Client: What surface does the binder cover on this target, a cyclic nucleotide-binding domain-containing protein from Chloroflexota?

The target sequence is: MTIEDTLATAPLFAQLSRRDLKHLAAAVIMRDYKKGENIVQEGENAVAFYVVKAGKVDIIRGKGGKSAKVLATLGPGDFFGEMALLDSYPRSASVVATEDTQCLVLSRWDFTAELRTNPHIAVQMLPVLSRRLREAQQGVSARE

The starting 90-residue minibinder is: MEFLEKIKLSPKNLLEAAEILVKLLESDDQEEIQRKIQEAKKKFGEKGPEVAKAFNEALFEYKYAPKDPEKAKREFEELKKWVEEEKKKQ

Consultant: The site spans several strands and their neighbouring helices and loops, mixing hydrophobic and charged side chains. Every structure and binding outcome here is computed, not measured. The starting binder, our current lead, has no reliably predicted placement on the target.

Client: What does mutating the binder with Q34S+K67N do?

Consultant: That design scores below the start. It shortens side chains in helix 2 and a loop, removing a positive charge, but neither version docks convincingly enough to show why.

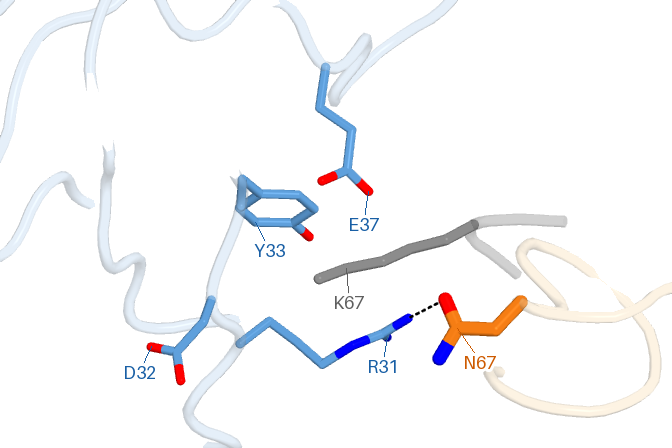
K67N beside target Arg31, Asp32, Tyr33 and Glu37, with the old side chain gray, the new one orange and target residues blue. Dashes in these pictures mark polar contacts in a single prediction; the text goes by what most predictions agree on, which may be fewer bonds.

Client: And K53R+Y64G?

Consultant: It is predicted to bind worse. In helix 3, arginine preserves the charge, while glycine removes an aromatic ring and may loosen the helix. The placement remains uncertain.

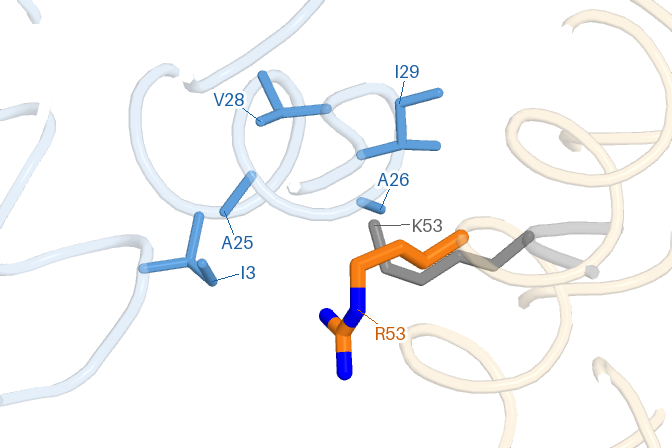
K53R with target Ile3, Ala25, Ala26, Val28 and Ile29.

Client: How about Q30R+Q34E+K53F+F60V?

Consultant: This is a poorer predicted binder. Helix 2 gains two opposite charges, and helix 3 gains one ring and loses another. No dependable contacts point to a cause.

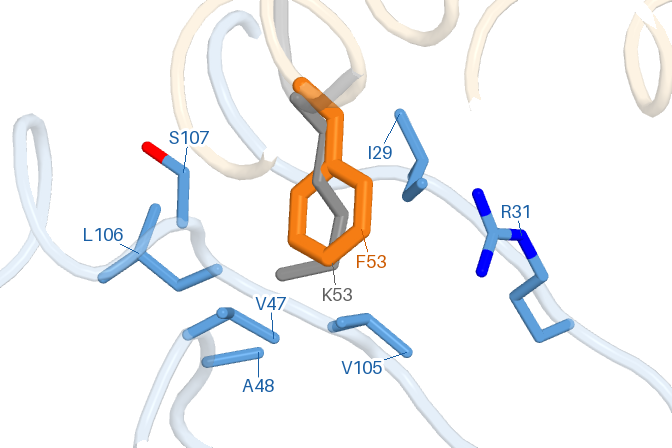
K53F, with the old binder overlaid on the new pose, near target Ile29, Arg31, Val47 and Val105.

Client: What happens with E31L+E57D+F60W+K67I?

Consultant: The design is inferior by the score. It adds hydrophobic bulk at three binder positions and shortens an acid, without settling into a clear binding mode.

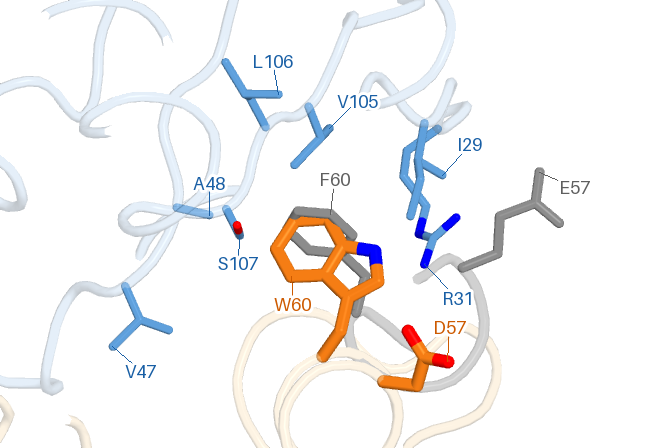
F60W and E57D with target Ile29, Arg31, Val47 and Val105.

Client: What about N56D alone?

Consultant: It is predicted to destabilize the complex. Aspartate is about the size of asparagine, so the added negative charge on helix 3 may be responsible, though no trustworthy pose shows its neighbours.

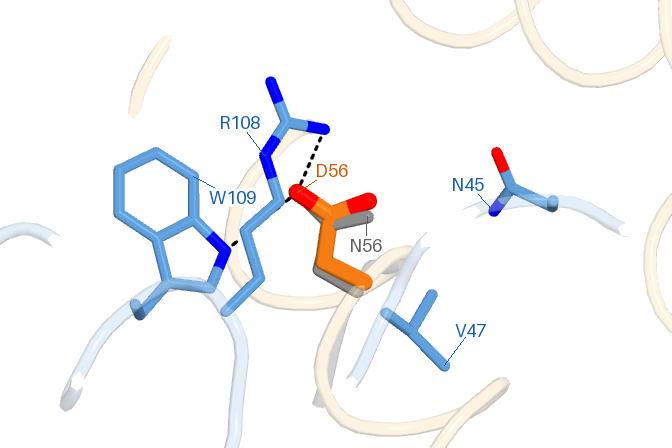
N56D, with the old binder overlaid on the new pose, near target Asn45, Val47, Arg108 and Trp109.

Client: And Q30N+E31G+Q34Y+K67Q?

Consultant: That scores below the current lead. Three mutations reshape helix 2, and the fourth neutralizes the loop lysine. The docking is too uncertain to separate their effects.

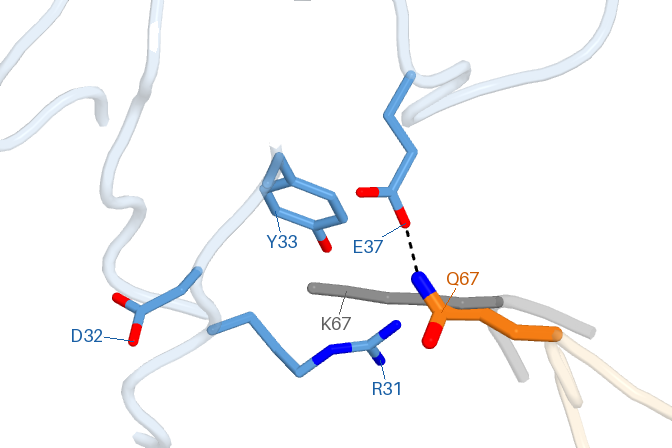
K67Q with target Arg31, Asp32, Tyr33 and Glu37.

Client: How does E57M+F60M+Y64V+K67Y fare?

Consultant: It is predicted to bind worse. Helix 3 trades an acid and two rings for nonaromatic hydrophobic side chains, and the loop gains a ring. Again, no reliable interface emerges.

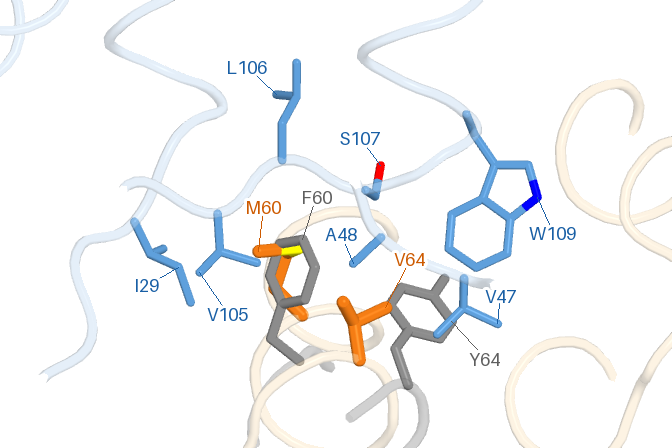
F60M and Y64V with target Ile29, Val47, Ser107 and Trp109.

Client: And F60S by itself?

Consultant: It is a poorer predicted binder. Small, polar serine replaces a large hydrophobic ring on helix 3. Lost packing surface is a plausible reason, but there are no firm contacts to confirm it.

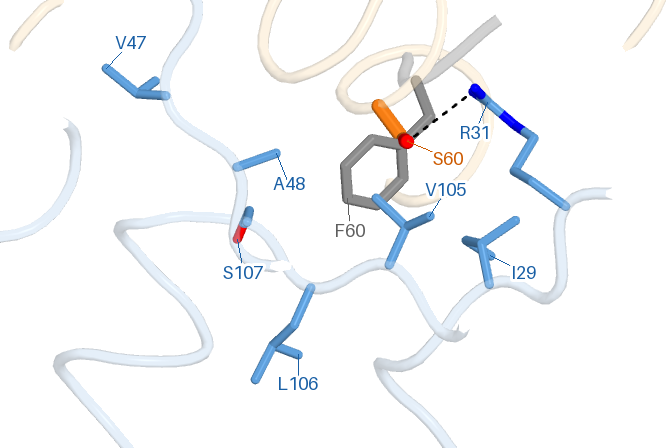
F60S with target Ile29, Arg31, Val47 and Val105.

Client: What does E31H+K53D+E57T+E61I give?

Consultant: A design inferior by the score. It removes three acids and reverses the charge at binder position 53. Its placement is unresolved, so the cause is too.

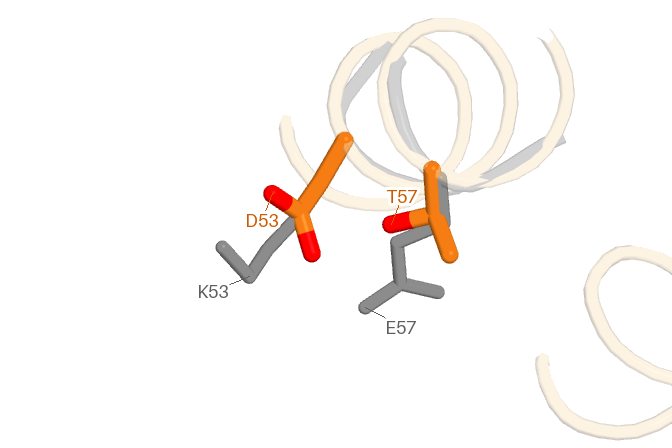
K53D and E57T, with the old binder overlaid on the new pose and no target residue close enough to draw.

Client: How about K53M+Y64L?

Consultant: This pair scores below the current lead. Both substitutes suit a helix, but they give up the hydrogen-bonding groups of lysine and tyrosine. The model cannot say whether those matter here.

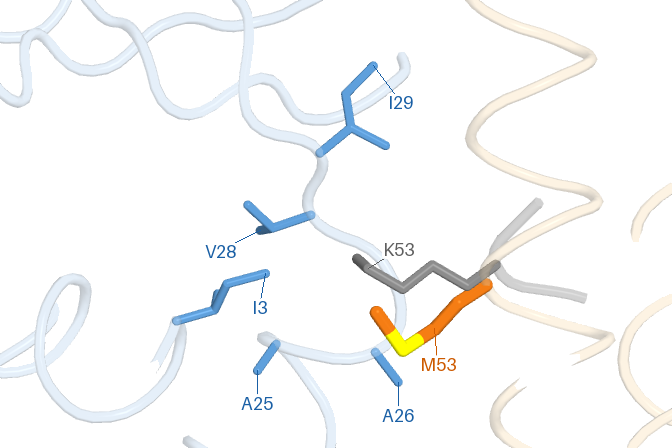
K53M with target Ile3, Ala25, Ala26, Val28 and Ile29.

Client: And F60N?

Consultant: It is predicted to destabilize the complex. The pose stays uncertain, but two separate polar substitutions now suggest that the binder benefits from Phe60.

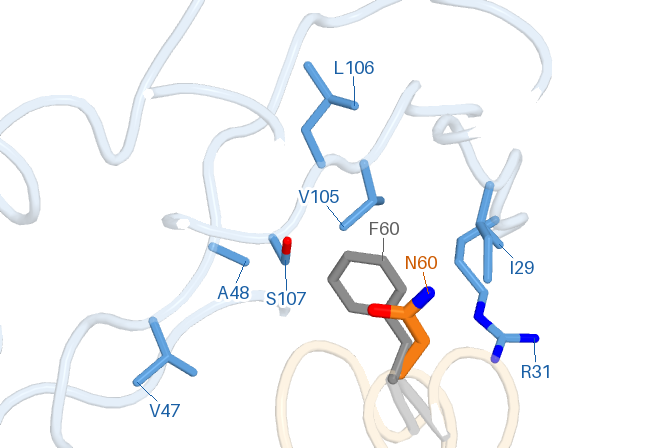
F60N with target Ile29, Arg31, Val47 and Val105.

Client: What about Q30Y+Q34F?

Consultant: It scores about level with the current lead. Where the glutamines had no definable partners, binder Tyr30 rests against target Arg108, and binder Phe34 against target Trp109 and Ala113. The rings on helix 2 find surfaces to cover, but without a predicted gain they are not carried forward.

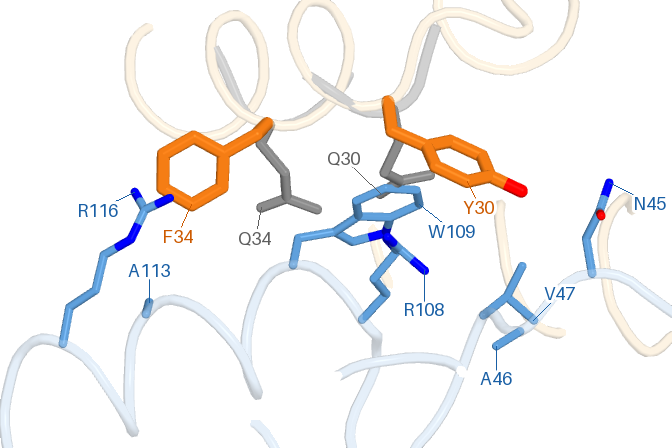
Q34F and Q30Y, with the old binder overlaid on the new pose, near target Arg108, Trp109 and Ala113.

Client: And N56D+K67M?

Consultant: It is predicted to bind worse, as N56D was alone. Both mutations make the binder more negative, and no credible pose appears. The starting sequence remains the current lead.

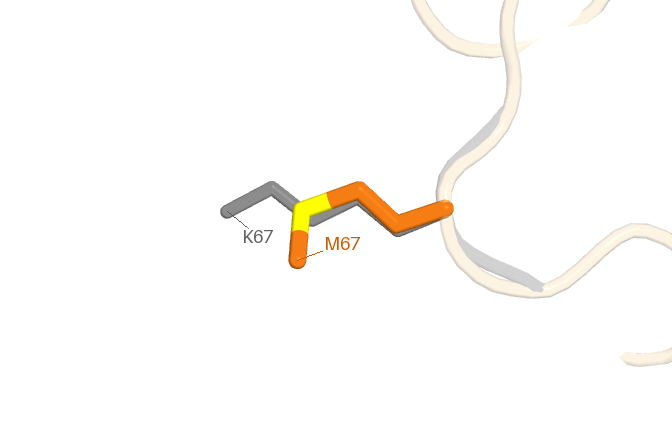
K67M, with the old binder overlaid on the new pose and no target residue close enough to draw.

Client: What does N56R do?

Consultant: It scores far above the start and becomes the current lead. The binder now has a defined placement, in which its Arg56 forms a salt bridge with target Asp110, hydrogen-bonds to the backbone of target Ala26 and lies against target Ala27. Arginine's reach and positive charge probably let it join these two parts of the site. Asparagine is shorter and neutral, while aspartate would be expected to repel that acid.

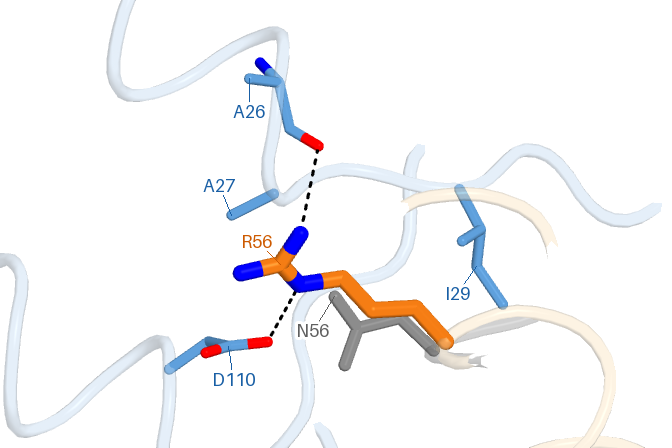
N56R with target Ala26, Ala27, Ile29 and Asp110.

Client: On that design, how does E2K+E57Q fare?

Consultant: It is a better predicted binder, and both mutations are kept. Binder Gln57 retains the glutamate's packing against target Ile29 and adds a hydrogen bond to the backbone of target Met30. An amide can donate a hydrogen bond where a carboxylate cannot, which may help along this strand. Binder position 2, in a loop, makes no lasting target contact either way, but neither mutation is assessed alone.

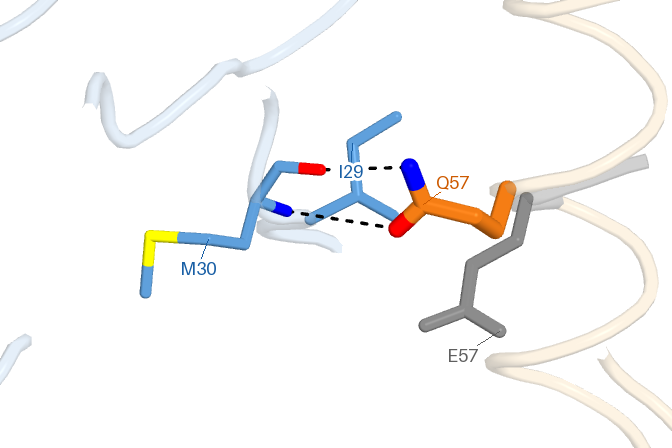
E57Q with target Ile29 and Met30.

Client: And K8G?

Consultant: The score is essentially unchanged, so the current lead stays. That fits a binder loop position where neither lysine nor glycine consistently meets the target.

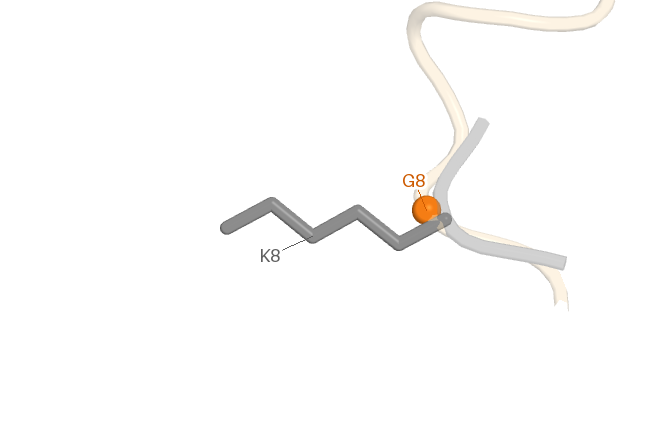
K8G, with no target residue close enough to draw.

Client: What about K67I alone?

Consultant: It is predicted to bind far worse and is dropped. In its loop, binder Lys67 packs against target Arg31, Tyr33 and Glu37, forms a salt bridge with Glu37 and hydrogen-bonds to the backbone of Asp32. Isoleucine only grazes Arg31, Asp32 and Glu37. Losing those bonds apparently outweighs any relief from having a positive charge near Arg31.

The rest of the interface shifts too. Binder Arg56 loses its bond to target Ala26, and binder Gln34 leaves target Ala113. Binder Lys53 gains a bond to the backbone of target Ala25, and binder Tyr64 meets target Val47, but these evidently do not compensate.

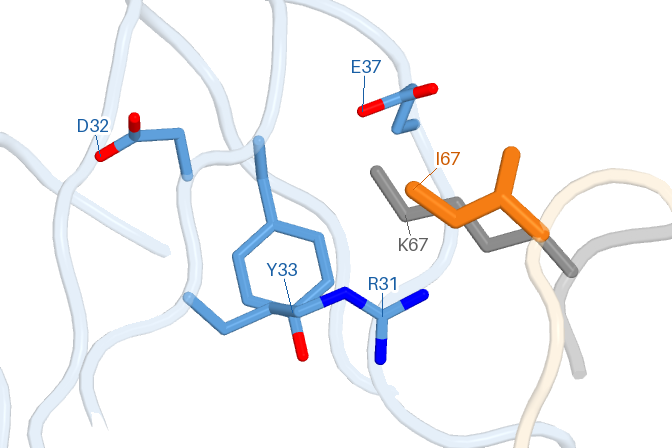
K67I with target Arg31, Asp32, Tyr33 and Glu37.

Client: How does L14R+L24I+Q38K+E46S compare?

Consultant: It is superior by the score and becomes the current lead. On helix 2, binder Gln38 only brushed target Glu114, whereas the longer Lys38 hydrogen-bonds to target Thr117. Binder positions 14 and 24 in helix 1, and 46 in a loop, have no persistent target contacts before or after. Meanwhile, binder Glu61 loses its packing and salt bridge with target Arg31. The new bond may contribute, but the gain belongs to the four mutations together.

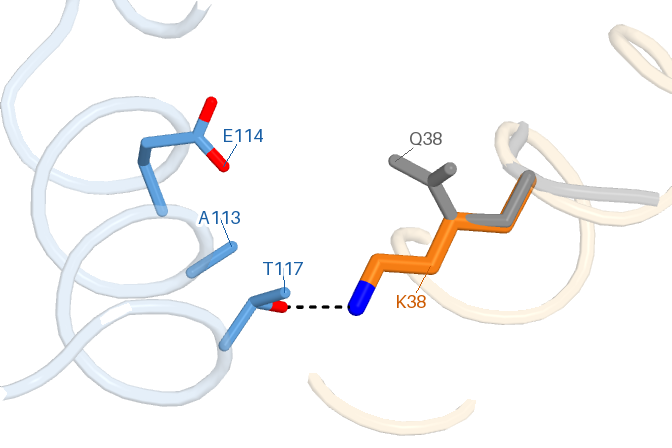
Q38K with target Ala113, Glu114 and Thr117.

Client: Which design is best overall?

Consultant: That one, carrying E2K+L14R+L24I+Q38K+E46S+N56R+E57Q. It scores far above the start and has a confidently predicted interface.

Its sequence is: MKFLEKIKLSPKNRLEAAEILVKILESDDQEEIQRKIKEAKKKFGSKGPEVAKAFRQALFEYKYAPKDPEKAKREFEELKKWVEEEKKKQ

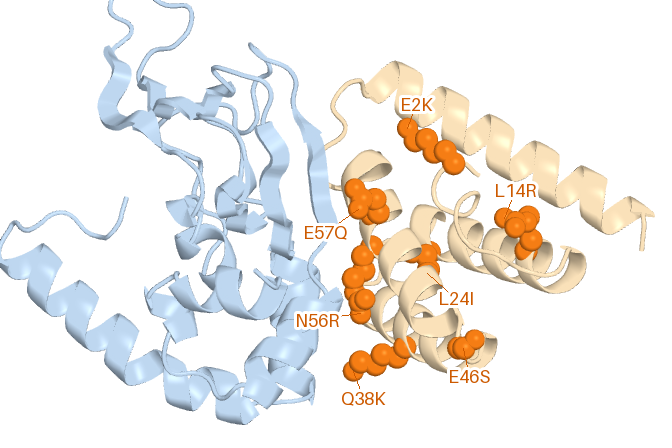
The final complex, with the target pale blue, the binder pale orange and side chains that differ from the start as orange spheres.

Client: So what does this target want from a binder?

Consultant: The predictions favor long, positive side chains reaching target acids: binder Arg56 to Asp110, and binder Lys67 to Glu37. Both also bond to the target backbone, and single mutations give them the strongest support.

Between them, the predictions favor aromatic packing. Binder Phe60 covers target Ile29, Arg31, Val47, Ala48, Tyr50, Val105 and Ser107, while binder Tyr64 rests on target Ser107 and Trp109. Every design replacing either ring scores lower, although all precede a reliable pose and Tyr64 never changes alone.

Around this core, the model places polar side chains, whose individual worth is less certain. Binder Lys53 and Gln57 bond to the backbone of target Val28 and Met30, binder Gln34 to target Asp110, and binder Lys38 to target Thr117. Binder Gln30 packs against target Trp109, and the backbone of binder Ala65 bonds to target Arg31.

The predictions argue against an acid at binder position 56, a small polar residue at 60, and trading Lys67 for a hydrophobic side chain such as isoleucine.